Client: An aspartate lies amid the hydrophobic and aromatic side chains of a sheet in my target, bacterial S-adenosylmethionine decarboxylase proenzyme.

The target sequence is: MGKALGRHILLELSGCPYALLNDVEYVRKSLLEAAERAQVTIISDSFNMFNPHGVSGMVIIAESHISIHTWPEYGYAAIDVFTCGDSALPERAVEYLVEAFQPEEYTTYVVKRGILREEIPQAACEIDTRRVSCAG

My starting binder, an 80-residue minibinder, is: GSNSFDFFSSKIEPPRAEDFGEHLAMSIVAWGILMGQSKEEVKAEIEEYVEAFKDHFPDPEAQKVFEEKMNEVLEEAFNN

The predicted pose of the binder on its target:
Amino acid sequence: MGKALGRHILLELSGCPYALLNDVEYVRKSLLEAAERAQVTIISDSFNMFNPHGVSGMVIIAESHISIHTWPEYGYAAIDVFTCGDSALPERAVEYLVEAFQPEEYTTYVVKRGILREEIPQAACEIDTRRVSCAG
Amino acid sequence: GSNSFDFFSSKIEPPRAEDFGEHLAMSIVAWGILMGQSKEEVKAEIEEYVEAFKDHFPDPEAQKVFEEKMNEVLEEAFNN
């Protein structure tokens, strides 16, 4: 029972080109491709463009979801890739999204969900943080 | 949120703590609802994330705003 039931990768992208983050169709296409690369089954998606800028959206998958909100005015995007089970490869979604949105820097927080301990309480979430400067 | 705005004006930086908290909490809630979790179960998940992110913000006010937004989203989702 020490294994995590799911993984929740939180991806913060900084220094992204405005045009990529403010393009609802590009954002949608990018998340759908990321889901395919994570080898998950896509169920549905919903994406919205905000006035005057910004995109928010979610891809519902059989095991969980991938979602995004962009702040093109800051070159920033917040993404989460939540998968369950051993067959999902959420790291591949992250790798693709970093390539797709061309950030100057990104941070990942890998949160393991569903860790149950009976005798000594431990955080059910563990965070492994990585900050990467992209050559650019 | 108004405190997060000042941090954007001084340099190109990560999102406001409020925005990060809102996005994260909405994801946790959406997943919890999909899985048929009770409010108490989703609240426990939120609390685990709040604890896991303890001290990951540059200052105590940003941390407080993050935590408040996380709890606000939880309450709105189940007590509309």

Consultant: That is target D80, facing the binder's first helix. All structures and binding effects here come from computed models, not measurements.

Client: Round 1 tests my starting baseline. F8L with Y49Q would impair recognition of the target. True?

Consultant: True, in the prediction. Binder Y49, on helix 2, hydrogen-bonds to target H8 and rests against V111 and R113, while binder F8 has no steady contact. The variant finds no reliable pose, possibly for want of the tyrosine ring.

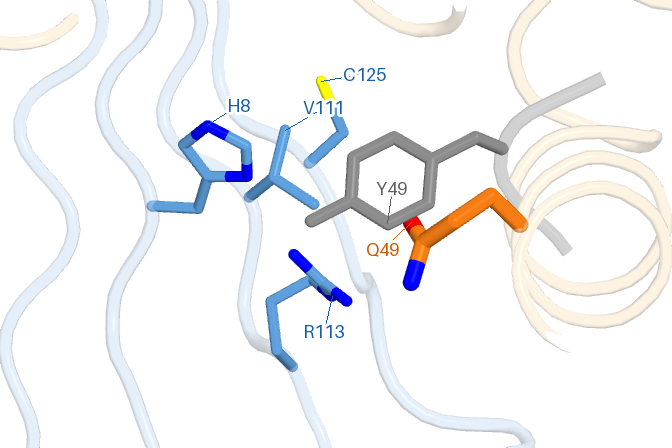
Y49Q near target H8, V111 and R113, with the old side chain gray, the new orange and target residues blue. Only one of the repeated predictions is pictured each time, with dashes for its possible hydrogen bonds; a bond that most other predictions lack is treated as absent in the text.

Client: Do L24D and E45D undermine what the baseline does well?

Consultant: Yes, predicted binding weakens, with no dependable pose. L24D puts charge where helix 1 touched greasy target L10, and E45D shortens helix 2's salt-bridge partner for target R113. Either could be responsible.

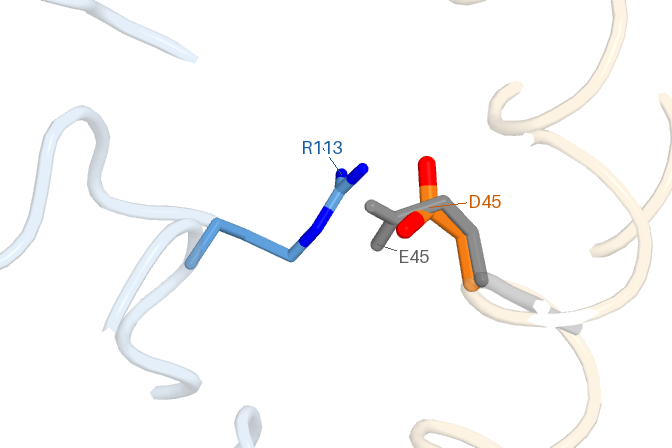
E45D beside target R113, overlaid on the earlier pose.

Client: Is binding worse or better with W31Y?

Consultant: Neither; it is predicted to be about unchanged. On helix 1, tryptophan lies against target E63, S64 and F82. In a shifted pose, tyrosine touches S64 and H65 and hydrogen-bonds to the S64 backbone, apparently an even trade. The baseline keeps W31.

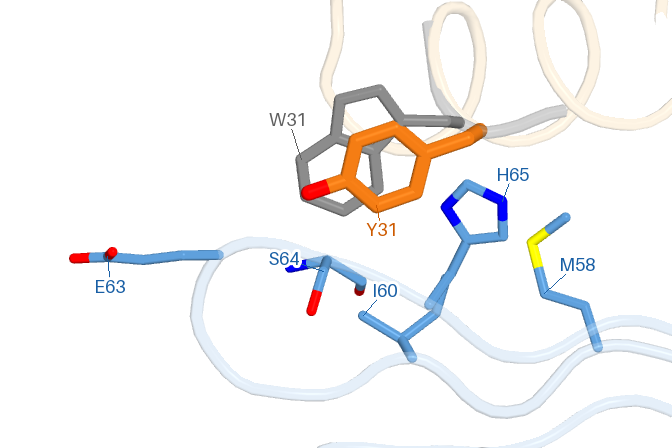
W31Y near target E63, S64 and H65, with the old binder overlaid on the new pose.

Client: Does Y49D make this a better binder?

Consultant: No, a worse one in the model, with no convincing placement. Aspartate could in principle attract target R113, but probably cannot replace the ring's reach to H8 and V111.

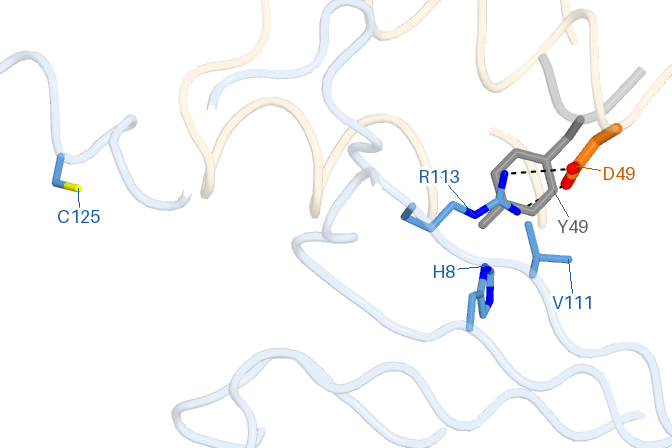
Y49D with target H8, V111 and R113.

Client: Do F8L, W31L, E45N and Y49F together make it stick better?

Consultant: No, predicted binding worsens and the pose is uncertain. The binder gives up W31's broad ring, E45's charge and the Y49 hydroxyl that can bond to target H8. The blame cannot be divided.

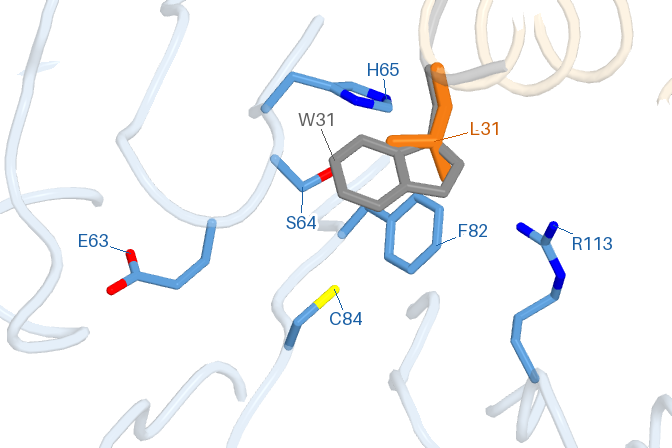
W31L near target E63, S64 and F82, overlaid on the earlier pose.

Client: Y49S would impair recognition. True?

Consultant: True, recognition is predicted to suffer, and no reliable pose emerges. Serine keeps a hydroxyl but is probably too short to reach target H8 or cover V111.

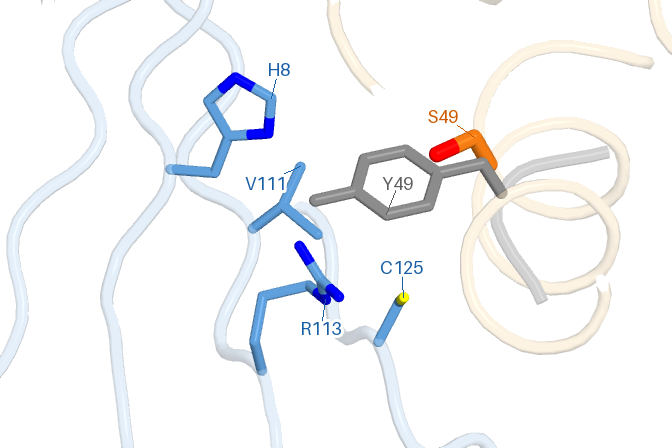
Y49S near target H8, V111 and R113, overlaid on the earlier pose.

Client: Do F5A and A52I undermine the baseline?

Consultant: No, they are predicted to build on it, and both carry forward. On helix 2, A52 touches only target I127; isoleucine also reaches V111 and C125, plausibly filling a hydrophobic patch. The pose shifts, bringing binder L34 against target I60. Binder position 5 has no steady contact either way, but neither mutation is tested alone.

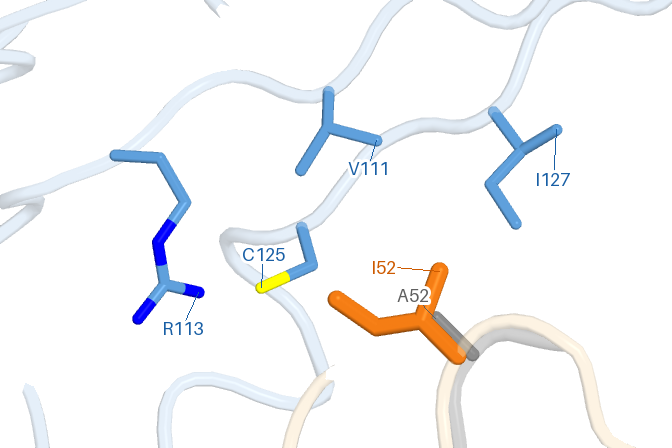
A52I with target V111, C125 and I127.

Client: Is binding worse or better with S4P, E22Q, F53L and H56E?

Consultant: Far better, by prediction, so this becomes the baseline. On helix 2, F53L keeps target Y109 but loses L10 and I127, while H56E moves from grazing I127 and T129 to resting on Y109. On helix 1, Q22 loses a faint touch with target W71, and position 4 stays uninvolved. The pose shifts, but these contacts do not explain so large a gain.

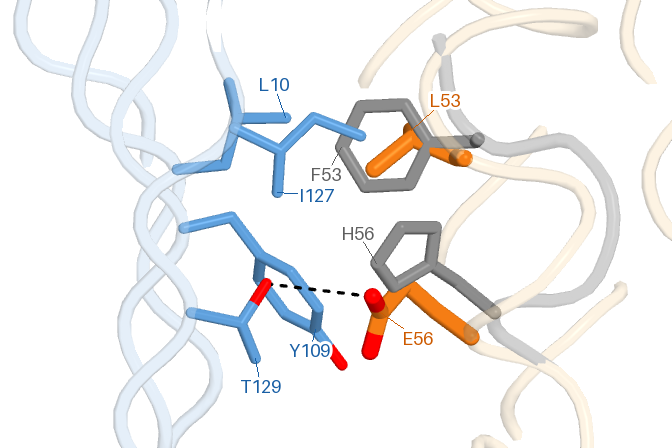
F53L and H56E with target L10, Y109, I127 and T129.

Client: Does D19L make this a better binder?

Consultant: Yes, the model says so, and it joins the baseline. On helix 1, aspartate lies against target W71 and Y76; leucine keeps both and adds Y74. A nonpolar side chain likely suits this aromatic cluster better than a charge. Binder R16 also leaves Y74 and gains a salt bridge to target E12.

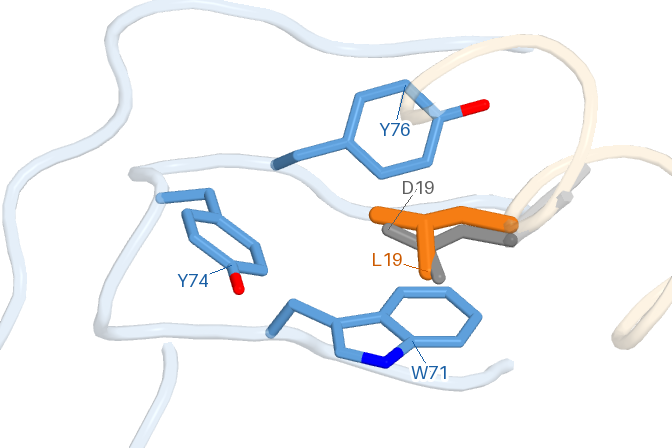
D19L with target W71, Y74 and Y76.

Client: Do H23K, L24F, E45D and E56Y make it stick better?

Consultant: No, predicted binding is far worse, with no trustworthy pose. Binder H23, on helix 1, nestles against target S67, I68, H69, A78 and I79 and hydrogen-bonds to D80. Lysine may fit there poorly, but the added bulk facing target L10 and Y109, or the shorter acid facing R113, could also contribute.

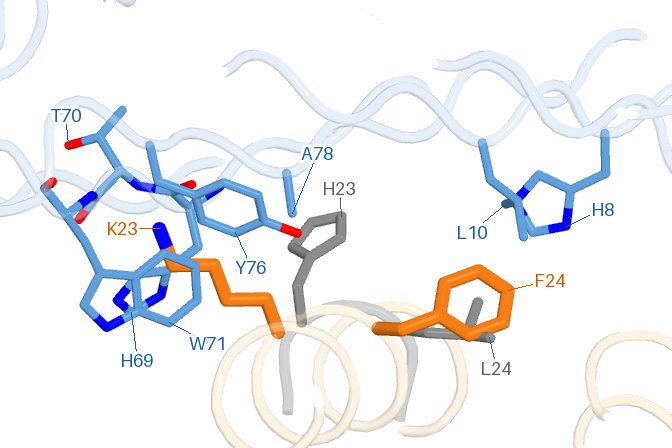
H23K and L24F near target L10, H69 and A78, overlaid on the earlier pose.

Client: H23D with E56L would impair recognition. True?

Consultant: True, and severely in the prediction. Binder D23 hydrogen-bonds to target H69, but loses the bond to D80 and sits near its like charge. Binder L56 keeps target Y109 and adds C125 and I127, so repulsion at position 23 is the likelier cause.

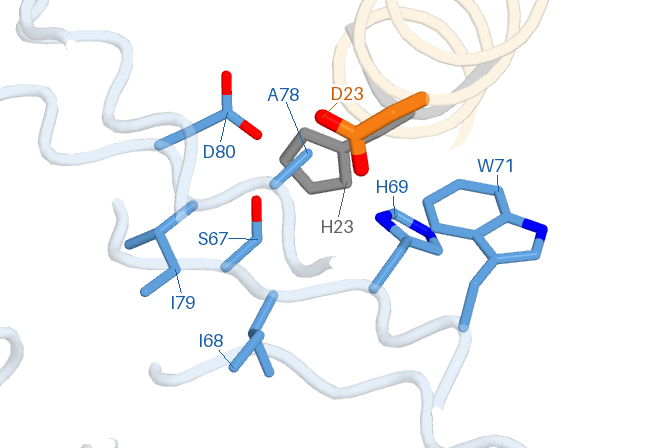
H23D with target H69, W71, A78 and D80.

Client: Does P60K undermine the baseline?

Consultant: No, it keeps pace in the model and is not adopted. This helix 3 position has no steady target contact with either residue. Binder F8 newly touches target S14, G15 and E104, without evident benefit.

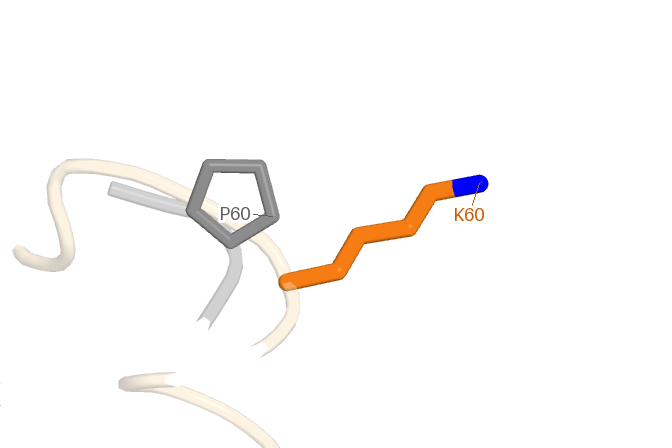
P60K, with no target residue close enough to draw.

Client: Is binding worse or better with Y49Q alone?

Consultant: Far worse, as predicted, and no dependable pose remains. In this baseline, binder Y49 hydrogen-bonds to target H8 and R113 and covers V111. Glutamine can hydrogen-bond too, so the ring's shape and packing seem to matter.

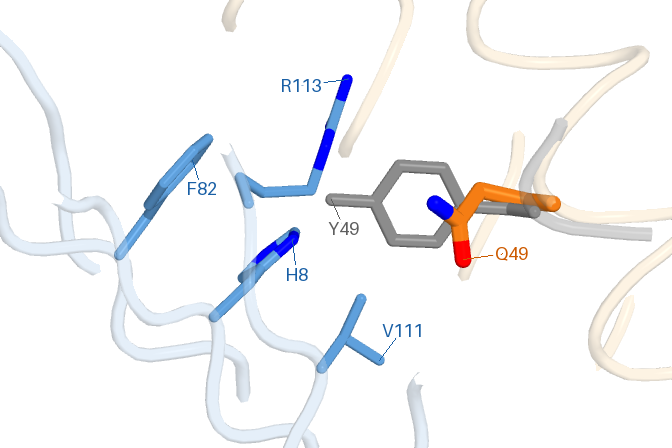
Y49Q near target H8, V111 and R113, overlaid on the earlier pose.

Client: Do R16F, F20R, Q22M and E48D make a better binder?

Consultant: No, a far worse one by prediction, with no settled pose. R16F removes the charge pairing with target E12, and F20R puts charge where helix 1 covered L10, E12 and Y109. E48D shortens another partner of target R113, while binder Q22 only brushed the surface. No single culprit is isolated.

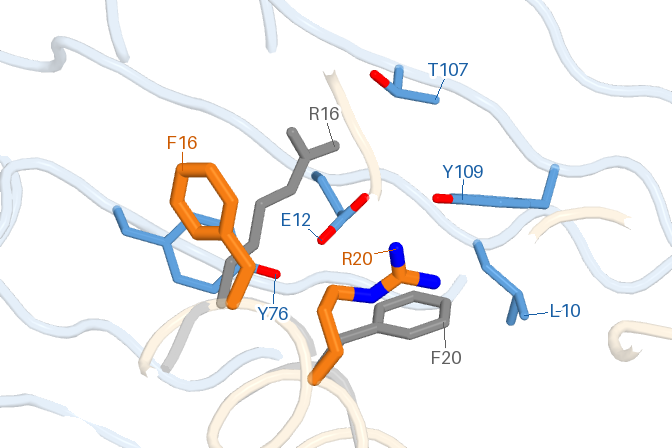
F20R and R16F near target L10, E12 and Y109, overlaid on the earlier pose.

Client: Do F20Q and L53G make it stick better?

Consultant: No, computed binding worsens. Binder Q20 keeps only target E12, and G53 loses its hold on target Y109. Reduced hydrophobic cover is a plausible cause, and glycine may also loosen helix 2.

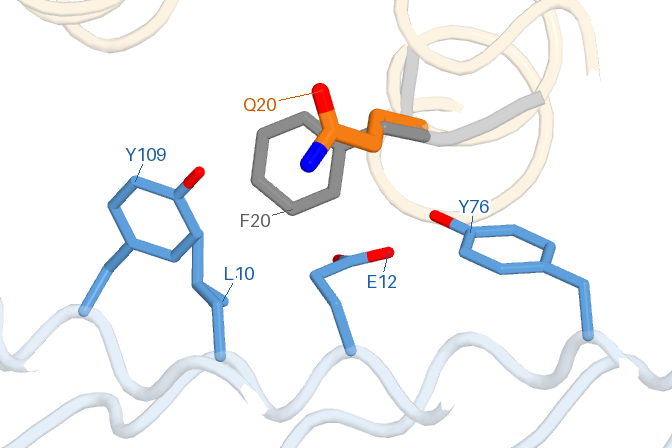
F20Q with target L10, E12 and Y109.

Client: F20L with D59N would impair recognition. True?

Consultant: Not true; predicted recognition stays about steady, and the baseline stands. In a shifted pose, binder L20 loses target L10 but keeps E12 and Y109, suggesting a smaller hydrophobe can serve. Binder position 59, in a loop, makes no steady contact before or after.

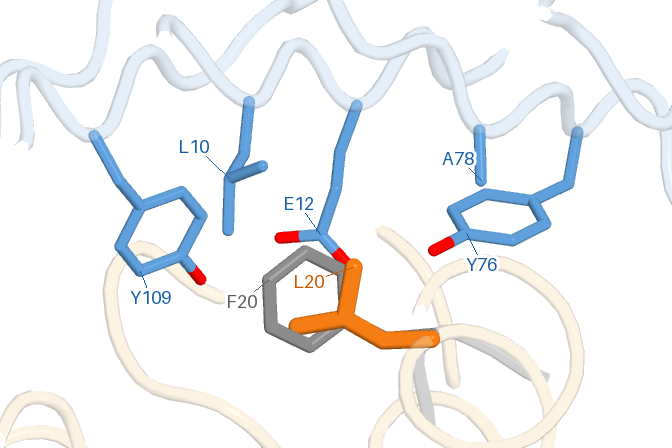
F20L with target L10, E12 and Y109.

Client: Which design is best overall?

Consultant: The round 9 design, carrying S4P, F5A, D19L, E22Q, A52I, F53L and H56E. It is predicted to bind far better than the start, with a confidently modelled interface.

Its sequence is: GSNPADFFSSKIEPPRAELFGQHLAMSIVAWGILMGQSKEEVKAEIEEYVEILKDEFPDPEAQKVFEEKMNEVLEEAFNN

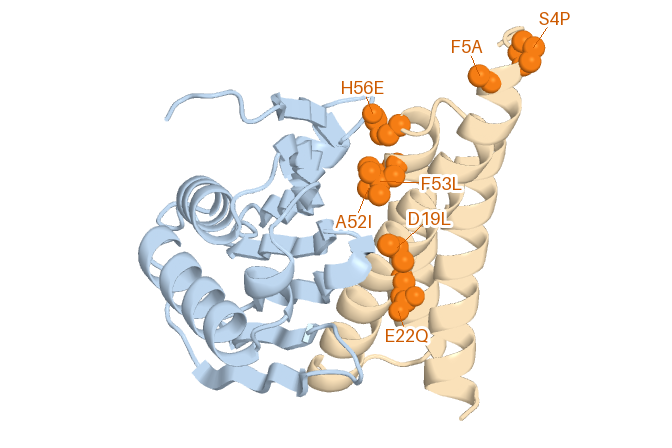
The final complex, with the target pale blue, the binder pale orange and side chains that differ from the start as orange spheres.

Client: What does this target want from a binder?

Consultant: On helix 1, the predictions favor leucine at 19 against the target's aromatic cluster, a hydrophobe at 20 by Y109, and histidine at 23 bonding to D80. Binder 31 accepts tryptophan or tyrosine. The best design also pairs R16 with target E12, S27 with D80 and L24 with L10.

On helix 2, they favor tyrosine at 49 for target H8, V111 and R113, alongside glutamates at 45 and 48 for R113. Isoleucine at 52 near target C125, and leucine at 53 and glutamate at 56 against Y109, are supported only in combinations.

They argue against glutamine, serine or aspartate at 49 and, less directly, against an acid facing target D80 or stripping hydrophobic side chains from around L10 and Y109.